# Substitutions in an antibody Fv against an HMA domain-containing protein

The target is an HMA domain-containing protein from Methylobacteriaceae.

Target sequence: MVRYKVEKMGCGGCAKGVTRAVLGVEPEARVDIDLGAKLVTVSGAGGPAERIARAITAAGYPAEPLPAAA

Starting heavy and light chains, each numbered sequentially: VH: QVQLVESGGGVVRPGRSLRLSCAASGFTFSEYSMNWVRQAPGKGLEWVAYISSLSDPIYYRDSVKGRFTISRDDSKNTLYLQMNSLRTEDTAVYYCARLRSIIIYSKDNDDDDDVWGLGTTVTVSS VL: DIVMTQSPLSLSVTPGEPASISCRSSQSLDEDDDFDLLDWYLQKPGHSPQLLIYLASNRASGVPDRFSGSGSGTEYTLKISRVEAEDVGVYYCMQHWEYPLTFGQGTKLEIK

Co-folded model of the target and the binder:
Amino acid sequence: MVRYKVEKMGCGGCAKGVTRAVLGVEPEARVDIDLGAKLVTVSGAGGPAERIARAITAAGYPAEPLPAAA
Amino acid sequence: QVQLVESGGGVVRPGRSLRLSCAASGFTFSEYSMNWVRQAPGKGLEWVAYISSLSDPIYYRDSVKGRFTISRDDSKNTLYLQMNSLRTEDTAVYYCARLRSIIIYSKDNDDDDDVWGLGTTVTVSS
Amino acid sequence: DIVMTQSPLSLSVTPGEPASISCRSSQSLDEDDDFDLLDWYLQKPGHSPQLLIYLASNRASGVPDRFSGSGSGTEYTLKISRVEAEDVGVYYCMQHWEYPLTFGQGTKLEIK
């Protein structure tokens, strides 16, 4: 489970674009979007967090992986 | 069992303050964004305020900006609403709510449903 | 702000008969018809709201299959295929498209 801060995710359309980007590289993942926090949580991904961050960024939404919770 | 319990409602005159509390149990409170939603007597539901699981950002409906402050204390599993300069139109039942986020999942076993408290009543009258 | 307009505001139904509630948004709640950021709630008398339908058409956990949601863009519908006594209460639509989150006015459902 990795969380990504996506500052440009301002509305539902952005949330859909981010979701498509994640599922494009990790089709079995669970995508949880808190639109208010601009936060994307991805669970069940088999690949590295950086691949997901690049996919979201390539879709037009610069994404930063957050550190794992303490 | 997942639970939210509000307290701190009461009857006050216009211009006074109240502080609402919402005690959370049965889930990891610090992982969830939280909301206050209110309902005036005989009226519909009205969203009031949001606070991120990271405590920032915070959003308010326009009619309460500058008067109400939402906050959280994750060490106490408690959400707060400080209500200053109360007006008669703020009279309502106030609900603490953990609203379901936008979850997209190809499999059918999602269990992150909404959680609502029972509400606490605020009456602002002269 | 996105304005949510429900119709009808009041509904009286004979038990076992269908019911239909409409919700219109002042702007679109989808772009590609994948998911619509529109939820439905029921508030039974004396209770807090409970989630019925999320993302326009998905039933929340424990919600009977006689409840269904449909629609896209600015027009959404909640249907109850056979109304039962426990369905009495006020139904609200709510949009997640942007803050502030906004609800419809509510539709009160009563048994005839």

All structures and outcomes here are computed predictions, and none has been confirmed by experiment.

## Heavy Y to H at position 50 and S to W at position 101

What happens with histidine at heavy 50 and tryptophan at heavy 101?

Prediction: Predicted affinity falls. Heavy Y50 hydrogen-bonds to target D34 and the A37 backbone while resting on G36, and heavy S101 hydrogen-bonds to target D32. The variant cannot be placed reliably, so its contacts are unknown, and either substitution could be responsible.

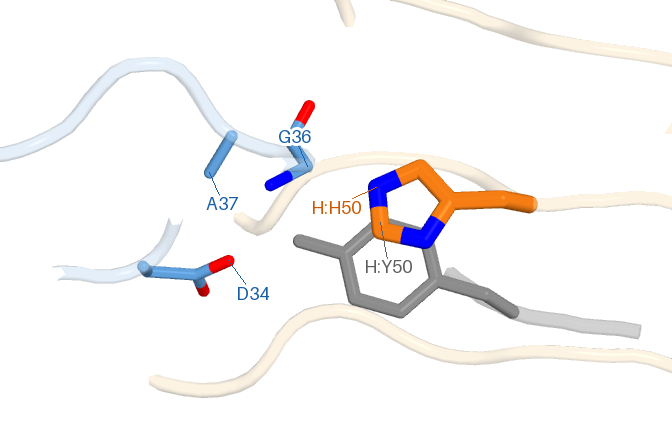
Heavy Y to H at position 50, with the old side chain gray, the new one orange and target D34, G36 and A37 blue. Each close-up shows one of several predicted models, with close polar atoms joined by dashes; the description keeps to bonds found in a majority of the models.

## Heavy Y to R at position 59

Can arginine stand in for this tyrosine?

Prediction: Arginine lowers predicted affinity. Heavy Y59 lies against target G36 and hydrogen-bonds to its backbone. The new binding geometry is uncertain, but a flat ring may cover the exposed backbone of a glycine better than a flexible, charged chain does.

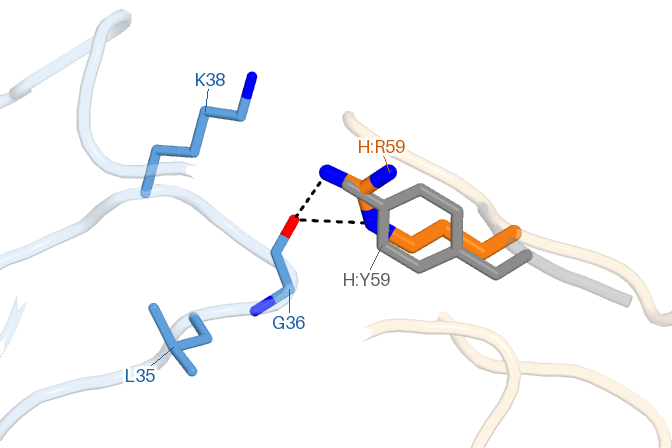
Heavy Y to R at position 59, with target L35, G36 and K38.

## Heavy I to V at position 102 and light D to W at position 34

How does a smaller heavy 102 fare alongside a bulkier light 34?

Prediction: Together they reduce predicted affinity. Heavy I102 packs against target I33 and pairs with it backbone to backbone, while light D34 only grazes target K16 and R20. No dependable structure emerges to explain the loss or separate the two effects.

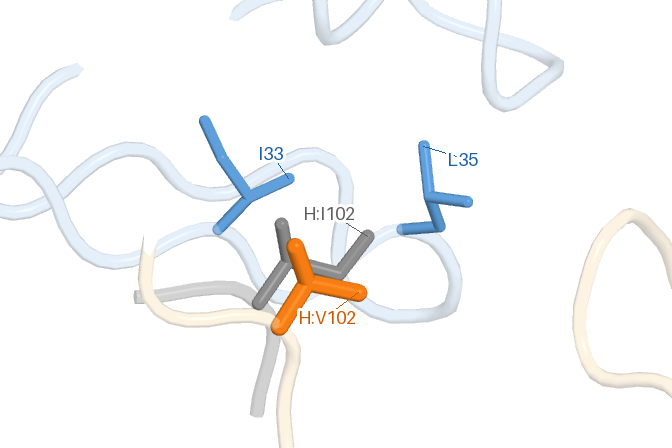
Heavy I to V at position 102, with target I33 and L35.

## Heavy S to F at position 52

What does a large ring do in place of this serine?

Prediction: Predicted affinity falls, leaving the starting sequence as the best design so far. Heavy S52 just brushes target A37. Phenylalanine may be too large for that space, though the variant's placement is too uncertain to tell.

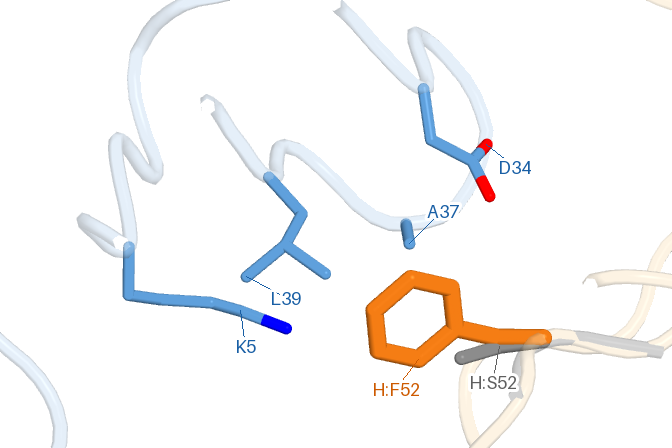
Heavy S to F at position 52, laid onto the earlier design's pose, with target K5, D34, A37 and L39.

## Heavy S to N at position 101

How does asparagine compare with serine in this part of CDR-H3?

Prediction: Predicted affinity rises sharply, and the substitution is carried forward. Heavy N101 keeps serine's hydrogen bond to target D32 and adds packing against D32, I33 and D34. The somewhat longer side chain probably fills space along this strand while staying polar enough for its aspartates.

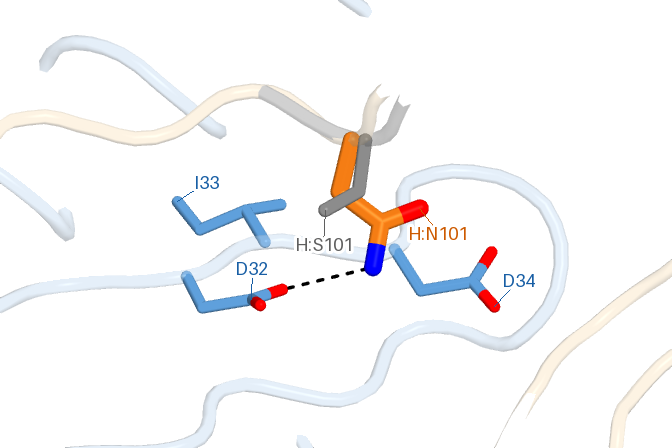
Heavy S to N at position 101, with target D32, I33 and D34.

## Heavy I to T at position 103 and light D to E at position 32

What follows from a polar heavy 103 and a longer acid at light 32?

Prediction: There is a steep fall in predicted affinity. Heavy I103 packs against target R30 and D32; threonine still touches R30 and now hydrogen-bonds to D32. Light D32 skims target K16, whereas glutamate forms a salt bridge with target R20. New polar bonds may not repay the cost of shedding water, but the loss cannot be assigned to either substitution.

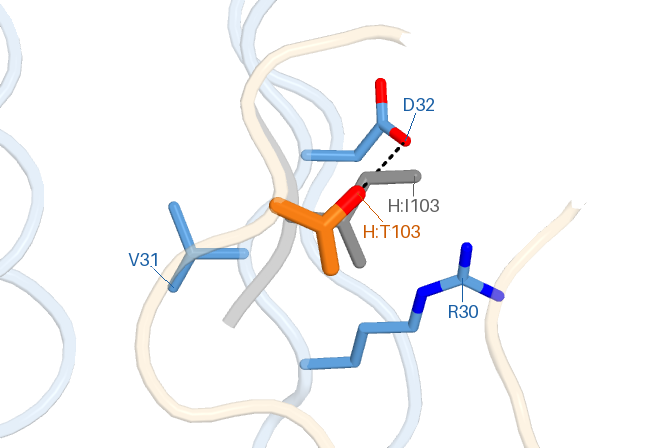
Heavy I to T at position 103, with target R30, V31 and D32.

## Heavy I to K at position 103

Does a positive charge suit the same position?

Prediction: Predicted affinity drops sharply. Where isoleucine rests on target R30 and D32, lysine puts its charge near the positive R30. Repulsion plausibly unsettles the loop: heavy I104 loses its backbone hydrogen bond with target V31, and heavy Y105 leaves R30. Light F35 also loses contact with target T19.

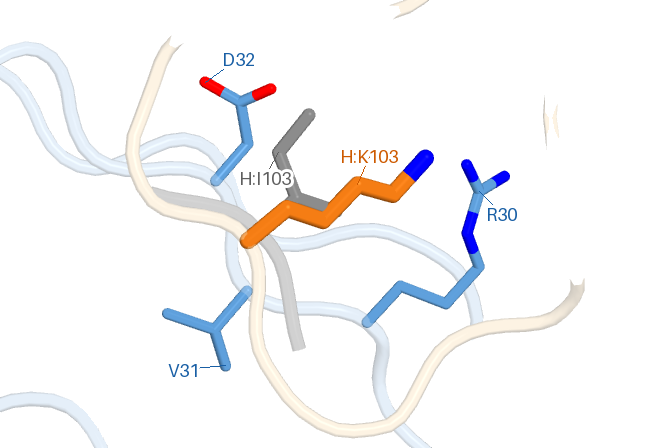
Heavy I to K at position 103, with target R30, V31 and D32.

## Heavy I to V at position 103 and light L to F at position 37

What if two hydrophobic residues change size?

Prediction: The pair lowers predicted affinity greatly. Heavy V103 retains isoleucine's contacts with target R30 and D32. Light F37 touches target G12, as leucine does, and also reaches K16, while light F35 comes away from target T19. Thinner packing by valine or crowding by the new ring could each contribute.

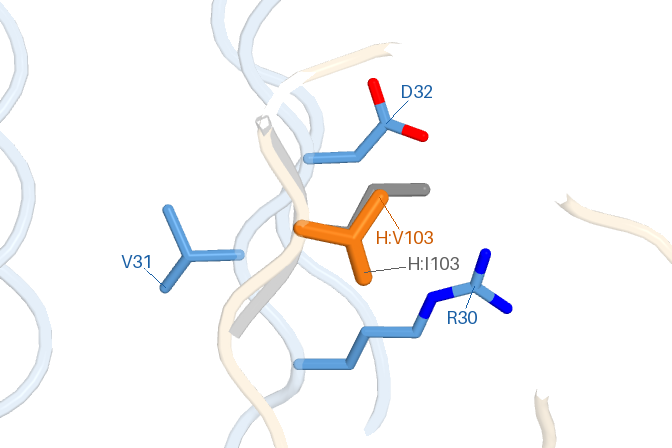
Heavy I to V at position 103, with target R30, V31 and D32.

## Light F to E at position 35

Can an acid replace the ring beside target K16?

Prediction: Predicted affinity falls steeply. Light F35 lies against K16 and T19 on a target helix, but glutamate hardly reaches K16 and forms no salt bridge.

The binder also shifts. Heavy Y105 gains contact with target T19, but heavy N101 loses its hydrogen bond to target D32 and its packing on D34, and heavy I103 leaves target R30. The ring seems to help hold the whole binder in position.

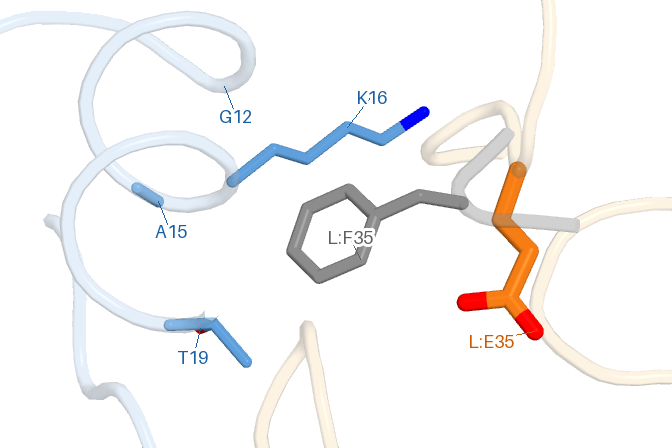
Light F to E at position 35, with target G12, A15, K16 and T19.

## Heavy P to Y at position 57 and S to K at position 106

What do longer side chains do in these two heavy loops?

Prediction: Predicted affinity rises, and both join heavy N101 in the best design so far. Heavy P57 touches only target A37, while tyrosine spans G36, A37 and K38 and hydrogen-bonds to E7. Heavy S106 has no stable partner, while lysine forms a salt bridge with target E28.

Nearby, heavy S52 settles against target A37, and heavy D56 pairs with target K5. The wider interface probably explains the gain, though each substitution's share is unknown.

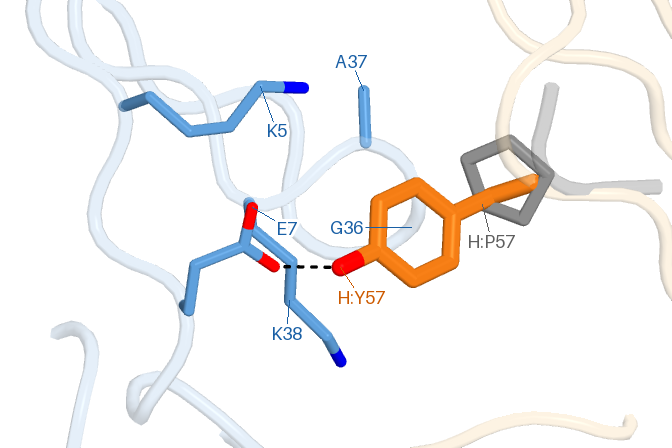
Heavy P to Y at position 57, with target K5, E7, G36, A37 and K38.

## Light W to D at position 97

How does a small acid compare with tryptophan here?

Prediction: Predicted affinity is about unchanged, and tryptophan stays. Light W97 covers target C11, G12 and G13 and shares a backbone hydrogen bond with G12. Aspartate bonds to the G12 backbone without that packing.

Light D32 and D34 lose salt bridges to target R20, and light F35 loses a backbone hydrogen bond to target K16. New packing may compensate: heavy I102 on target I33, heavy Y105 on target A29 and light F35 on target A15.

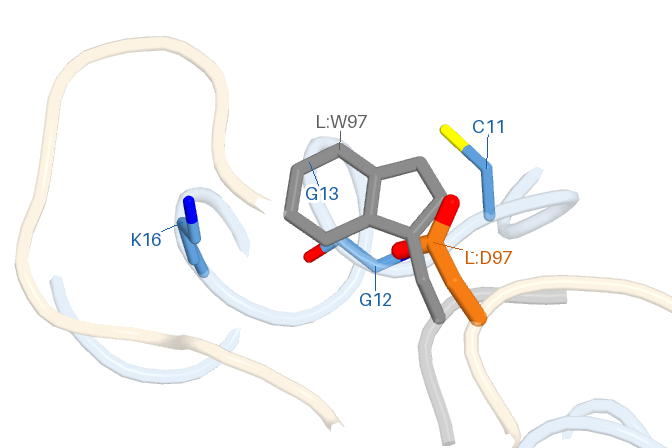
Light W to D at position 97, with target C11, G12, G13 and K16.

## Heavy D to P at position 108

What does proline do at this point in CDR-H3?

Prediction: It raises predicted affinity and is kept. Neither residue makes lasting contact with the target, yet heavy I102 gains packing on target I33, and heavy Y105 on target A29. Proline restricts the backbone and may favor the loop's bound shape. Removing a charge from an acidic stretch could also help.

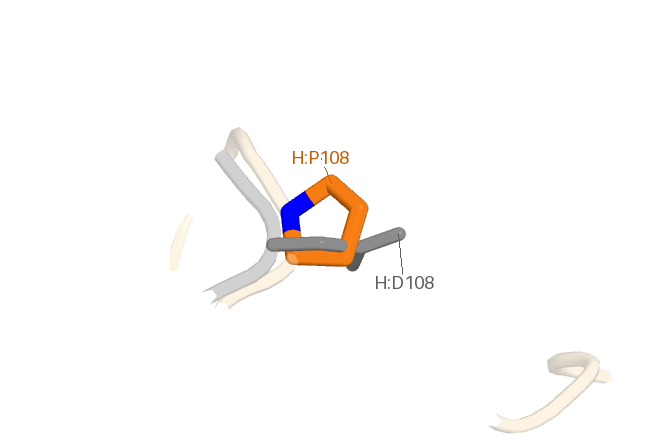
Heavy D to P at position 108, with no target residue near enough to show.

## Heavy Y to N at position 57

Can a small amide take this tyrosine's place?

Prediction: Predicted affinity holds roughly steady, so tyrosine remains. Heavy N57 keeps the packing on target G36 and A37, loses K38, and hydrogen-bonds to K5 instead of E7. One polar contact appears to replace the other.

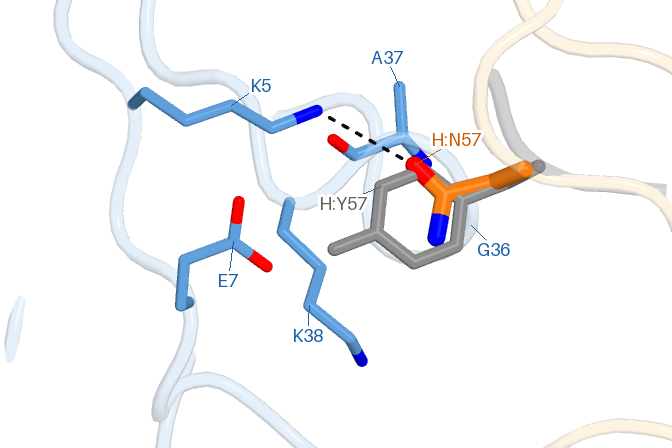
Heavy Y to N at position 57, with target K5, E7, G36, A37 and K38.

## Light E to M at position 31

What if this acid becomes hydrophobic?

Prediction: Little changes in predicted affinity, and methionine is not adopted. Light E31 has no persistent contact in the best design so far. Methionine reaches target A15 and K16, but light F35 loses its packing on K16 and T19, suggesting an even trade.

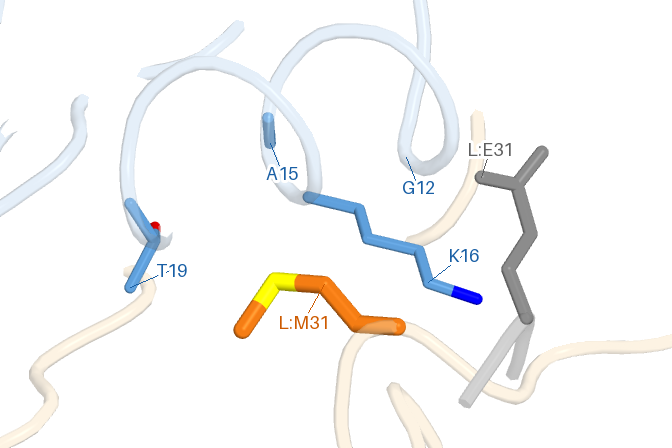
Light E to M at position 31, with the old binder laid onto the new pose beside target G12, A15, K16 and T19.

## Heavy Y to W at position 57

How does a larger ring fare at heavy 57?

Prediction: Predicted affinity stays about level, and tyrosine is retained. Tryptophan covers the same target residues, G36, A37 and K38, without the hydrogen bond to E7. That bond therefore seems dispensable.

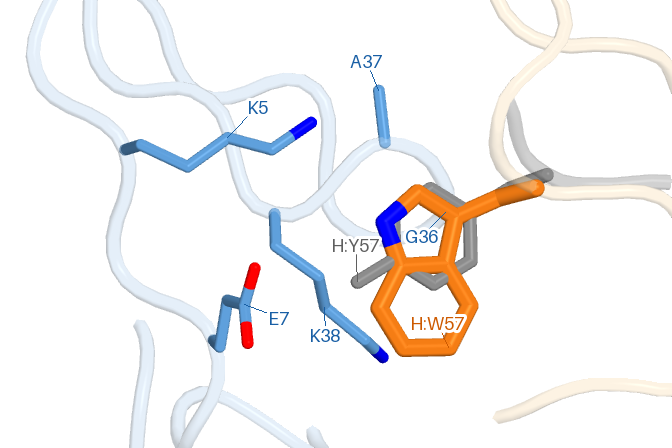
Heavy Y to W at position 57, with target K5, E7, G36, A37 and K38.

## The resulting design

The best design overall carries four heavy-chain substitutions: P to Y at position 57, S to N at position 101, S to K at position 106 and D to P at position 108. Its predicted affinity is far above that of the start, and its interface is modelled with confidence.

Final sequences: VH: QVQLVESGGGVVRPGRSLRLSCAASGFTFSEYSMNWVRQAPGKGLEWVAYISSLSDYIYYRDSVKGRFTISRDDSKNTLYLQMNSLRTEDTAVYYCARLRNIIIYKKPNDDDDDVWGLGTTVTVSS VL: DIVMTQSPLSLSVTPGEPASISCRSSQSLDEDDDFDLLDWYLQKPGHSPQLLIYLASNRASGVPDRFSGSGSGTEYTLKISRVEAEDVGVYYCMQHWEYPLTFGQGTKLEIK

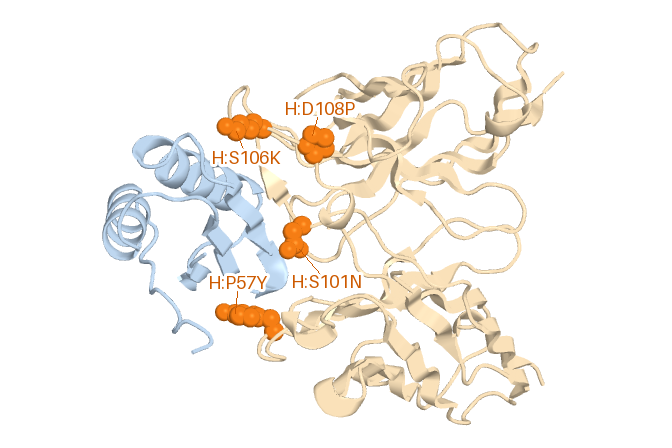
The final complex, with the target pale blue, the binder pale orange and the substituted side chains as orange spheres.

## What this target wants from a binder

The predictions favor a CDR-H3 that runs along the target strand from R30 to D34, with heavy I102 and I104 pairing to its backbone. They prefer a modest polar side chain, asparagine, at heavy 101, hydrophobic isoleucine at heavy 103 and proline outside the contact surface at heavy 108.

Around target G36 and A37, they favor tyrosines at heavy 50 and 59, which both pack and hydrogen-bond, and a small residue at heavy 52. Against the target helix, they favor an aromatic ring at light 35. Complementary charges complete the modelled interface: heavy D56, K106 and D112 meet target K5, E28 and R30, respectively, and light D32 meets target R20.

Heavy 57 accepts tyrosine, asparagine or tryptophan, and light 31 and 97 each tolerate the replacement tried. The clearest things to avoid are a positive charge at heavy 103 and an acid at light 35, followed by arginine at heavy 59 and bulk at heavy 52.